# Shaping an antibody against a siderophore-interacting protein

Our target is a siderophore-interacting protein from Streptomyces: MRITLAVHMETGDRAGASDDLYGWLRQDPELRGLVRRESPLDAPAGAMGASSEVLTLVLAPDGPTAAVGAAVVVWLQNRRGNQTVTIHQPTGTQVVVSAEQVRALTAQGATELAQRVAEALQQ

Our starting binder is an antibody Fv: VH: QVQLVQSGAEVKKPGASVKVSCKAFGYTFTKFAIHWVRQAPGQGLEWVGWIFIDIGETNYAQKFQGRVTMTRDTSISTAYMELSRLRSDDTAVYYCARNGAFYAAFAIWGQGTMVTVSS VL: DIQMTQSPSSVSASVGDRVTIACRASESIIKQLNWYQQRPGKAPQLLIYAASKLESGVPSRFSGSGSGTDFTLTINSLQPEDFATYYCQQTPEVPVTFGGGTKLEIK

This is the structural model for those sequences.
């Protein structure tokens, strides 16, 4: 299963935020060998100057969806600003997690959100 | 309130193209993909493809590959499906649909657009 | 591709009856099966997702069960507004596929 992660923000350095997320995901031993950055030269035709840079992960059917969910939630907890992470699944499902959403949660609420994200990725 | 509103019925000749629109209301358009599903008269549902609104990536069912193009205009919260080289067996109601927030089932459907292909 | 087989293709029943509709996947889809109702001339409406979870606003007389390859939709105490065509759908694989439909006619 190939999933793609995009960082969205109204203001600030979108490319820098995407690079920071890439570095964060590579710190997780379960994810570091699975995450790739999509360069502008490899982008689909007509994608120049479009949305943010994307990260891709190729997961086995029983792959580390829990690690993806947790990493995204924790990354957003520690970010300043109003960025969101959108996870695109090959089935056409998008899972969106925002910094505002995560910061409004208790620690238990954040854990439950990470689990919900992981469960959505297994579908 | 969340809804998808589609363009009106179309009558086309074989060989022409049709472009159906789907305007989103009541939610952040870029947070969800749009799926397209068609239904020939008296028949079942057939998935055509999806588009990710935020990044523009598409995936089409194999039988439509090469004839369908899905696009969007985020400034007016509108998705489009264009089907070219129409045949009489493309006569169907075309629906746009959106999944739920954390599940893949199609929670929101447009009202449908009838496309009739006849000589 | 995952093929979805629905049975029966049609059923006639009376108000108050219990009706069961079956859906079989050609390979395991775990619990990733959805049910839709389509009334004549209308768009489909989601009834049940993830095999057994009721969508908001759906009457409790509808229920879904199953996992793996065999799934059922049950309507307890059929009402006049329940005459419609019912479709199952699998979502774990592209292309997304639907069952052939079950037309429920009220006697």
């Amino acid at each position: 299963m190939r999933i793609t992660l995009a960082v969205h923000m109204e203001t600030g350095d979108r490319a820098g935020a995407s690079d920071d997320l890439y570095g964060w995901l590579r710190q997780d031993p379960e994810l570091r060998g699975l995450v790739r950055r999509e360069s502008p030269l490899d982008a689909p035709a007509g994608a120049m100057g479009a949305s943010s840079e994307v990260l891709t992960l190729v997961l086995a059917p029983d792959g580390p969806t829990a690690a993806v969910g947790a990493a995204v939630v924790v990354w957003l907890q520690n970010r300043r600003g109003n960025q969101t992470v959108t996870i695109h699944q090959p089935t056409g499902t998008q899972v969106v997690v925002s910094a505002e959403q995560v910061r409004a949660l208790t620690a238990q609420g954040a854990t439950e959100l990470a689990q919900r994200v992981a469960e959505a990725l297994q579908q | 309130q969340v809804q998808l509103v589609q363009s009106g019925a179309e009558v086309k000749k074989p060989g022409a193209s049709v472009k159906v629109s789907c305007k989103a209301f009541g939610y952040t358009f870029t947070k969800f993909a749009i799926h397209w599903v068609r239904q020939a008269p008296g028949q079942g549902l057939e998935w055509v493809g999806w588009i990710f609104i935020d990044i523009g990536e598409t995936n089409y069912a194999q039988k439509f590959q090469g004839r369908v193009t899905m696009t969007r205009d985020t400034s007016i919260s509108t998705a489009y499906m264009e089907l070219s080289r129409l045949r009489s067996d493309d006569t169907a109601v075309y629906y746009c649909a959106r999944n739920g927030a954390f599940y893949a089932a199609f929670a929101i459907w447009g009202q449908g657009t009838m496309v009739t292909v006849s000589s | 591709d995952i093929q979805m087989t629905q049975s029966p293709s049609s059923v006639s029943a009376s108000v108050g009856d219990r009706v069961t509709i079956a859906c079989r996947a050609s390979e395991s889809i775990i619990k990733q099966l959805n049910w839709y109702q389509q009334r004549p001339g209308k768009a489909p409406q989601l009834l049940i997702y993830a095999a057994s979870k009721l969508e908001s606003g759906v009457p409790s007389r509808f229920s879904g069960s199953g996992s793996g390859t065999d799934f059922t939709l049950t309507i307890n105490s059929l009402q006049p507004e329940d005459f419609a065509t019912y479709y199952c759908q699998q979502t774990p694989e592209v292309p997304v596929t639907f069952g052939g439909g079950t037309k429920l006619e009220i006697k």

We call its heavy chain HC and its light chain LC, and number each sequentially. Every structure here is a prediction, and every statement about binding is inferred from those models rather than measured.

The site centres on two target strands and the turn joining them, from H88 to V96. HC F52 and W50 lie against this hairpin, the backbone of the first HC loop hydrogen-bonds to target Q94, and HC D54 meets target H8 and H88. HC F102 reaches a neighbouring helix, while LC Q32 sits at the end of the target chain.

Each variant is built on the baseline, our best design so far, and compared with it.

## 1. HC F52G and HC F102S

We begin by replacing two phenylalanines with glycine and serine, and predicted binding is sharply reduced. In the baseline, HC F52 rests against target H88, G92 and Q94, while HC F102 bridges target V95 on the strand and L113 and R116 on the helix. The variant cannot be placed reliably on the target. Lost aromatic surface is a likely cause, though we cannot divide the blame between the mutations.

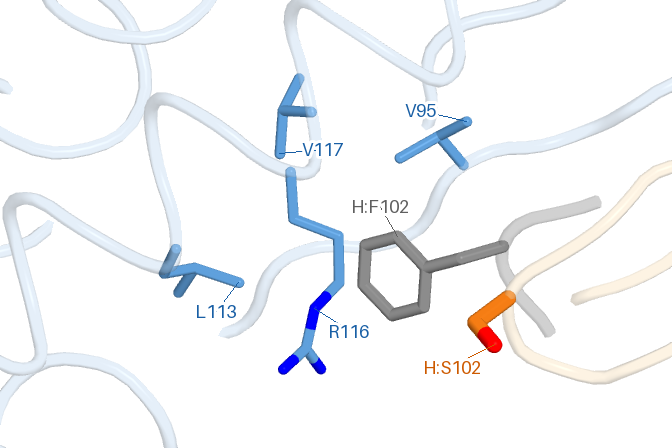
HC F102S laid onto the baseline pose, with the old side chain gray, the new one orange, and target V95, L113, R116 and V117 blue. Dashes in these pictures mark polar contacts in a single prediction; the text counts only contacts that most of the models share.

## 2. HC D54S

With serine in place of this aspartate, the modelled interface deteriorates severely. HC D54 hydrogen-bonds to target H8 and H88, and a carboxylate is well suited to accepting such bonds from histidines. Serine is shorter and neutral, so it probably cannot serve both partners. No dependable binding geometry emerges, and we keep the aspartate.

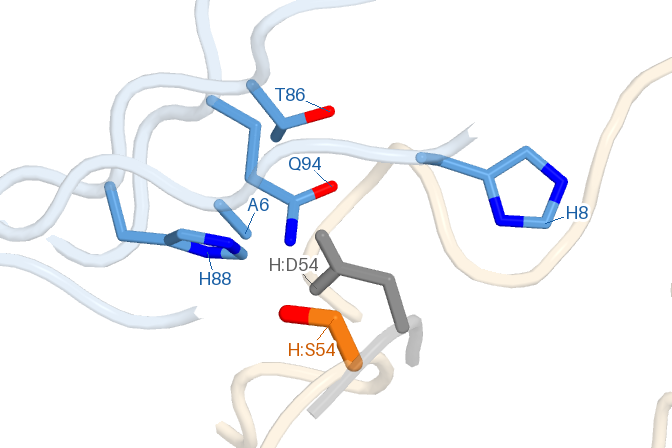
HC D54S with target A6, H8, T86, H88 and Q94.

## 3. HC D54G

Glycine at the same position also leaves predicted binding greatly reduced. There is now no side chain to offer the target histidines, and the antibody's placement is again uncertain. Glycine may loosen the loop too, but the serine result suggests that losing the carboxylate is explanation enough.

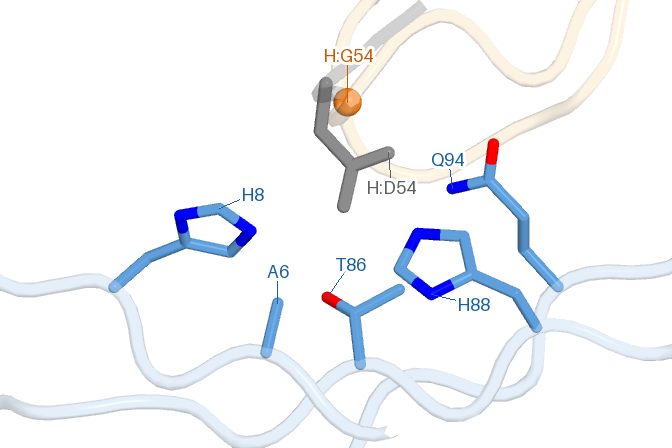
HC D54G laid onto the baseline pose, beside target A6, H8, T86, H88 and Q94.

## 4. HC Y103N

In the third HC loop, tyrosine becomes asparagine, and predicted binding is essentially unchanged. The tyrosine only grazes target T93 and Q123, and the asparagine brushes T93 alone. Elsewhere, the HC I53 backbone gains a hydrogen bond to target Q94, while HC E57 loses its salt bridge to target R2. These shifts may offset each other. The baseline stays.

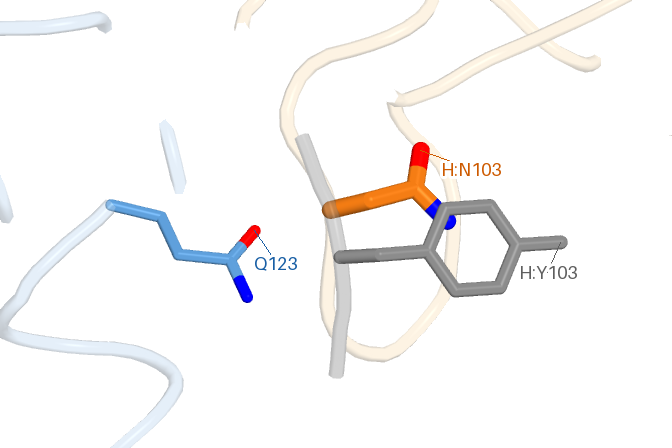
HC Y103N beside target Q123.

## 5. HC D54H and LC Q32L

Here we make one mutation in each chain, and the modelled interface deteriorates badly. The original residues both form hydrogen bonds, HC D54 to the target histidines and LC Q32 to the backbone of target Q122. Histidine brings bulk without negative charge, and a leucine side chain cannot hydrogen-bond. We have no trustworthy complex to inspect, but the earlier variants make the loss of HC D54 a plausible cause.

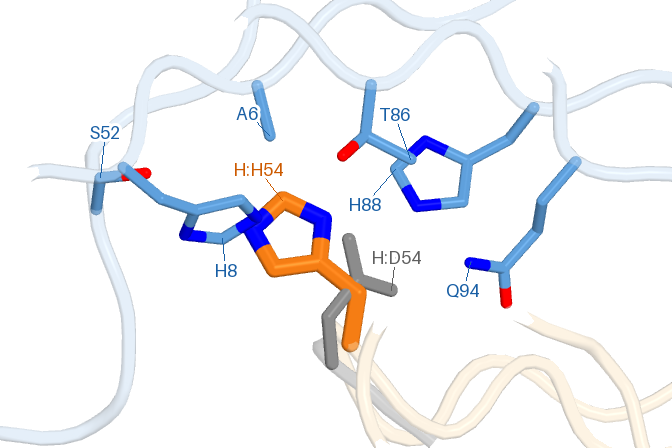
HC D54H laid onto the baseline pose, among target A6, H8, S52, T86, H88 and Q94.

## 6. HC K31M

Swapping this lysine for methionine leaves predicted binding about the same. Either residue hydrogen-bonds to target Q94 through its backbone and leans against target V96. Both have a long, flexible stretch of nonpolar atoms to offer a valine, so the charge seems dispensable. We continue with lysine.

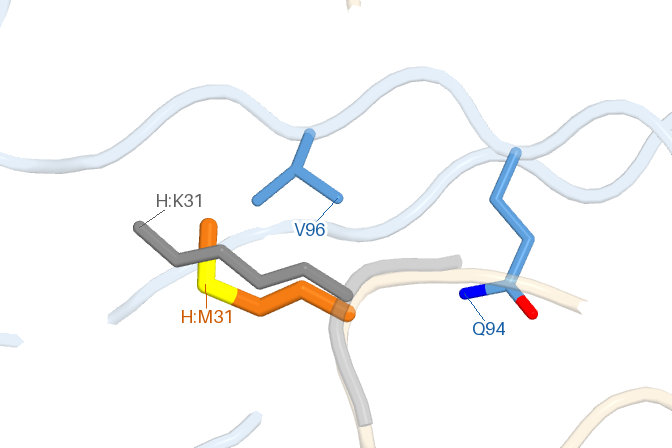
HC K31M with target Q94 and V96.

## 7. HC F52T and HC F102I

The two phenylalanines now become threonine and isoleucine, and predicted binding is greatly reduced. Where the rings covered the target's hairpin and helix, we get no reliable arrangement. Isoleucine is still hydrophobic, but both replacements are smaller and branch near the backbone. Reach or a flat face may therefore matter at one or both positions.

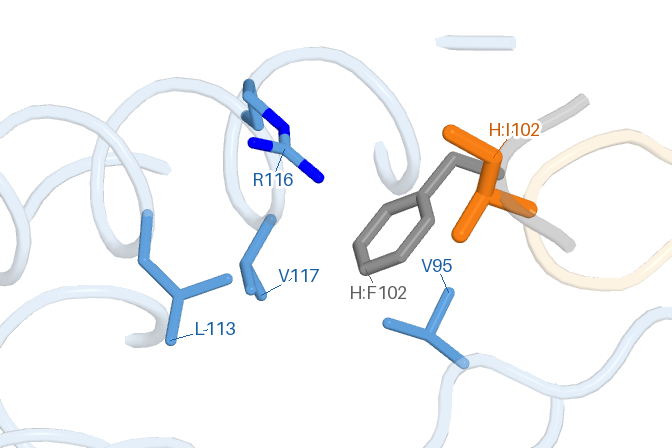
HC F102I with target V95, L113, R116 and V117.

## 8. HC F32Y and HC F52W

These mutations both exchange one aromatic residue for another, and the modelled interface deteriorates steeply. In the baseline, HC F32 only skims target Q94, whereas HC F52 fits against target H88, G92 and Q94. Tryptophan could be too large for that spot, or the new tyrosine hydroxyl could disturb its own loop. With paired mutations and no convincing docked structure, we cannot tell.

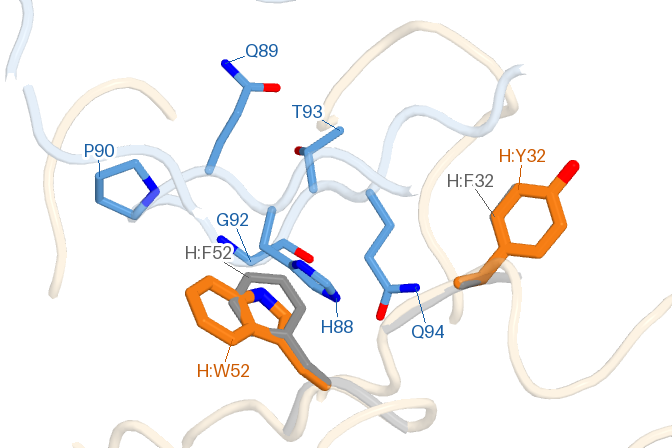
HC F52W and HC F32Y with target H88, Q89, P90, G92, T93 and Q94.

## 9. HC T30H

When histidine replaces this threonine, predicted binding is effectively unchanged. The hydrogen bond to target Q94 comes from the backbone and survives the swap, which probably explains the tolerance. We are still working from the starting design.

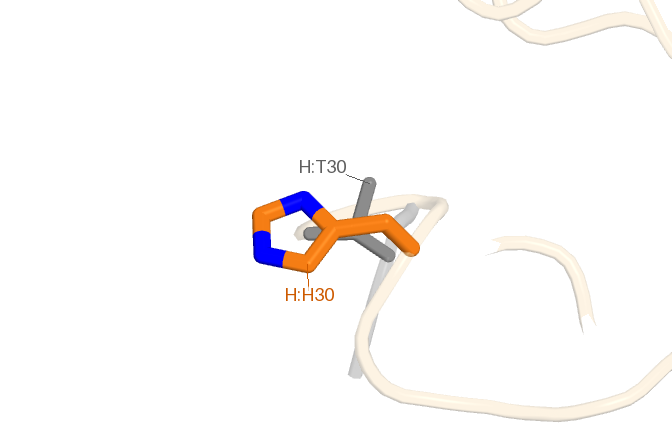
HC T30H, with no target residue near enough to draw.

## 10. LC Q32N

We shorten glutamine to asparagine, and predicted binding is improved. The residue gives up its hydrogen bond to the backbone of target Q122 but stays against Q123. Meanwhile, the HC I53 backbone gains a hydrogen bond to target Q94. The shorter amide may let the antibody settle more comfortably, although that new bond also appears in variant 4 without a net benefit. LC Q32N enters the baseline.

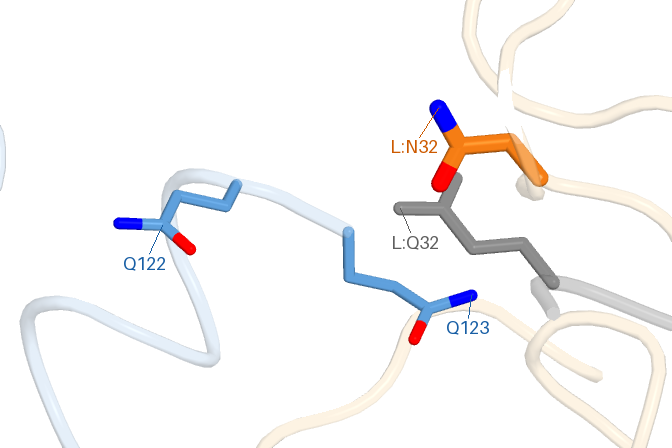
LC Q32N beside target Q122 and Q123.

## 11. HC Y103L

Leucine takes the place of tyrosine, and the modelled interface improves. Both make only glancing contact with target T93 and Q123, so the contacts do not explain the gain. Asparagine made little difference on the earlier baseline, so perhaps a side chain that is both compact and nonpolar suits this loop. We carry HC Y103L forward.

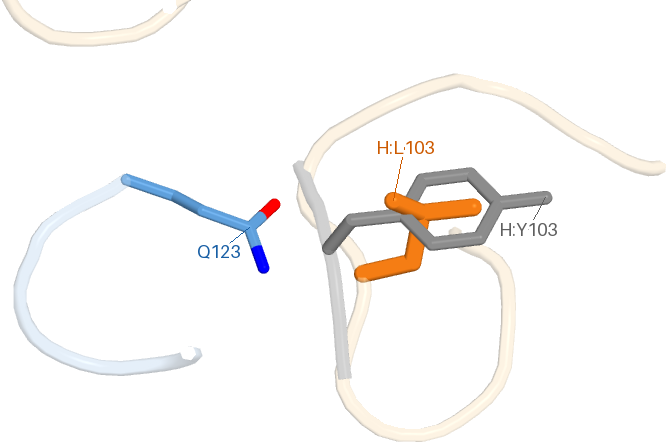
HC Y103L next to target Q123.

## 12. HC I53P

With proline in the second HC loop, predicted binding is drastically reduced. The baseline isoleucine hydrogen-bonds to target Q94 through its backbone, but the variant has no well-defined position on the target. Proline lacks an amide hydrogen and restricts backbone shape, so it could break that bond or displace the neighbouring HC F52 and D54. Isoleucine stays.

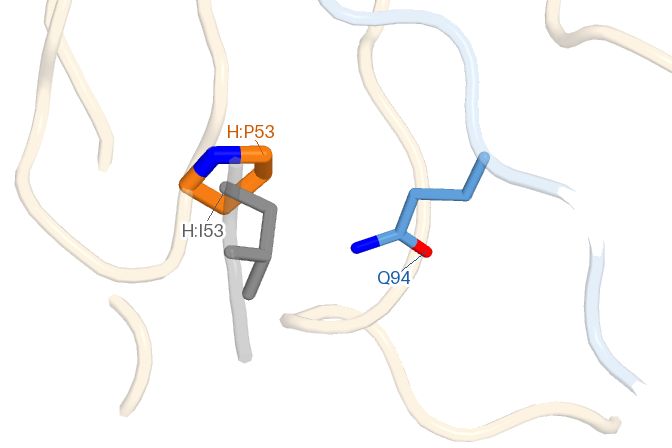
HC I53P with target Q94.

## 13. LC P92E and LC V96L

Two mutations arrive together in the third LC loop, and the modelled interface improves. LC V96 hardly reaches target T91, whereas the longer leucine rests against it. LC P92 lightly brushes target T91 and Q123, and glutamate keeps only the faint T91 contact. Better packing at the turn is a reasonable reading, but removing proline may also help the loop adjust. Both mutations join the baseline.

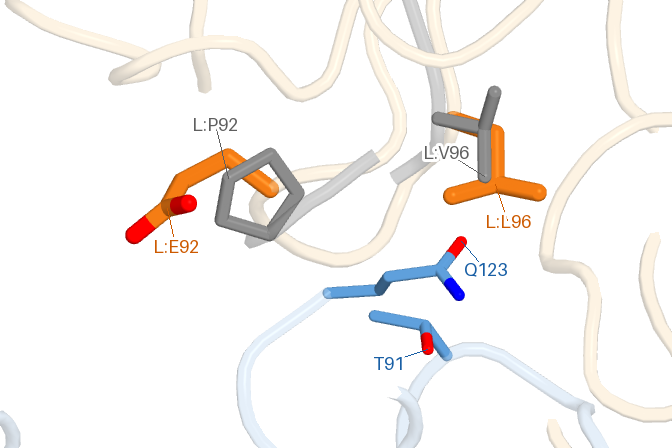
LC P92E and LC V96L with target T91 and Q123.

## 14. LC I30S

Changing this isoleucine to serine leaves predicted binding much as it was. Neither residue makes a persistent contact with the target, which fits the indifference to size and polarity. We keep the baseline.

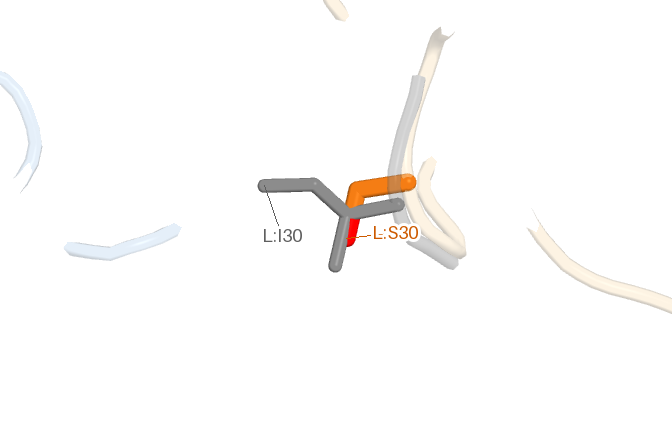
LC I30S, with no target residue within drawing distance.

## What this target wants from a binder

Our best design carries HC Y103L with LC Q32N, P92E and V96L: VH: QVQLVQSGAEVKKPGASVKVSCKAFGYTFTKFAIHWVRQAPGQGLEWVGWIFIDIGETNYAQKFQGRVTMTRDTSISTAYMELSRLRSDDTAVYYCARNGAFLAAFAIWGQGTMVTVSS VL: DIQMTQSPSSVSASVGDRVTIACRASESIIKNLNWYQQRPGKAPQLLIYAASKLESGVPSRFSGSGSGTDFTLTINSLQPEDFATYYCQQTEEVPLTFGGGTKLEIK

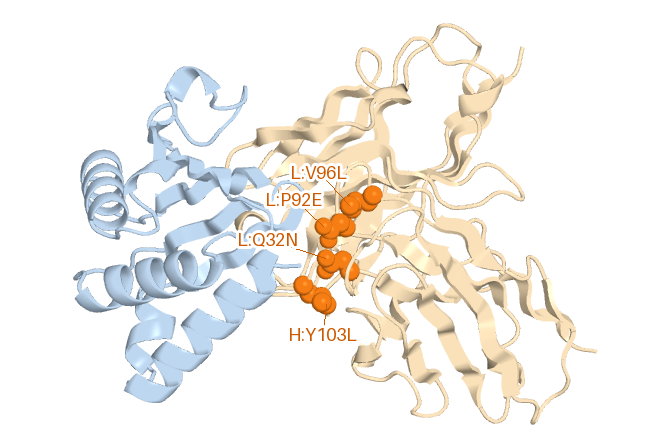
The final complex, with the target pale blue, the binder pale orange and the side chains that differ from the start as orange spheres.

Its predicted binding is greatly improved over the start, and its interface is modelled with confidence. HC F102 now also reaches target V117 and A120, and the backbones of HC F102 and A104 hydrogen-bond to target Q123.

The predictions favor an interface carried by the heavy chain: aspartate at HC 54 for the target histidines, and phenylalanines at HC 52 and 102 for the hairpin and helix, though those rings are only ever changed alongside another mutation. HC W50, which is not varied, covers the turn. Backbone groups at HC 30, 31, 33 and 53 hold target Q94, with some freedom of side chain at HC 30 and 31.

Around that core, the models prefer a short amide at LC 32, leucine at HC 103, and leucine at LC 96 together with glutamate at LC 92. They argue against removing the HC 54 carboxylate, shrinking both phenylalanines, pairing HC F52W with F32Y, or putting proline at HC 53.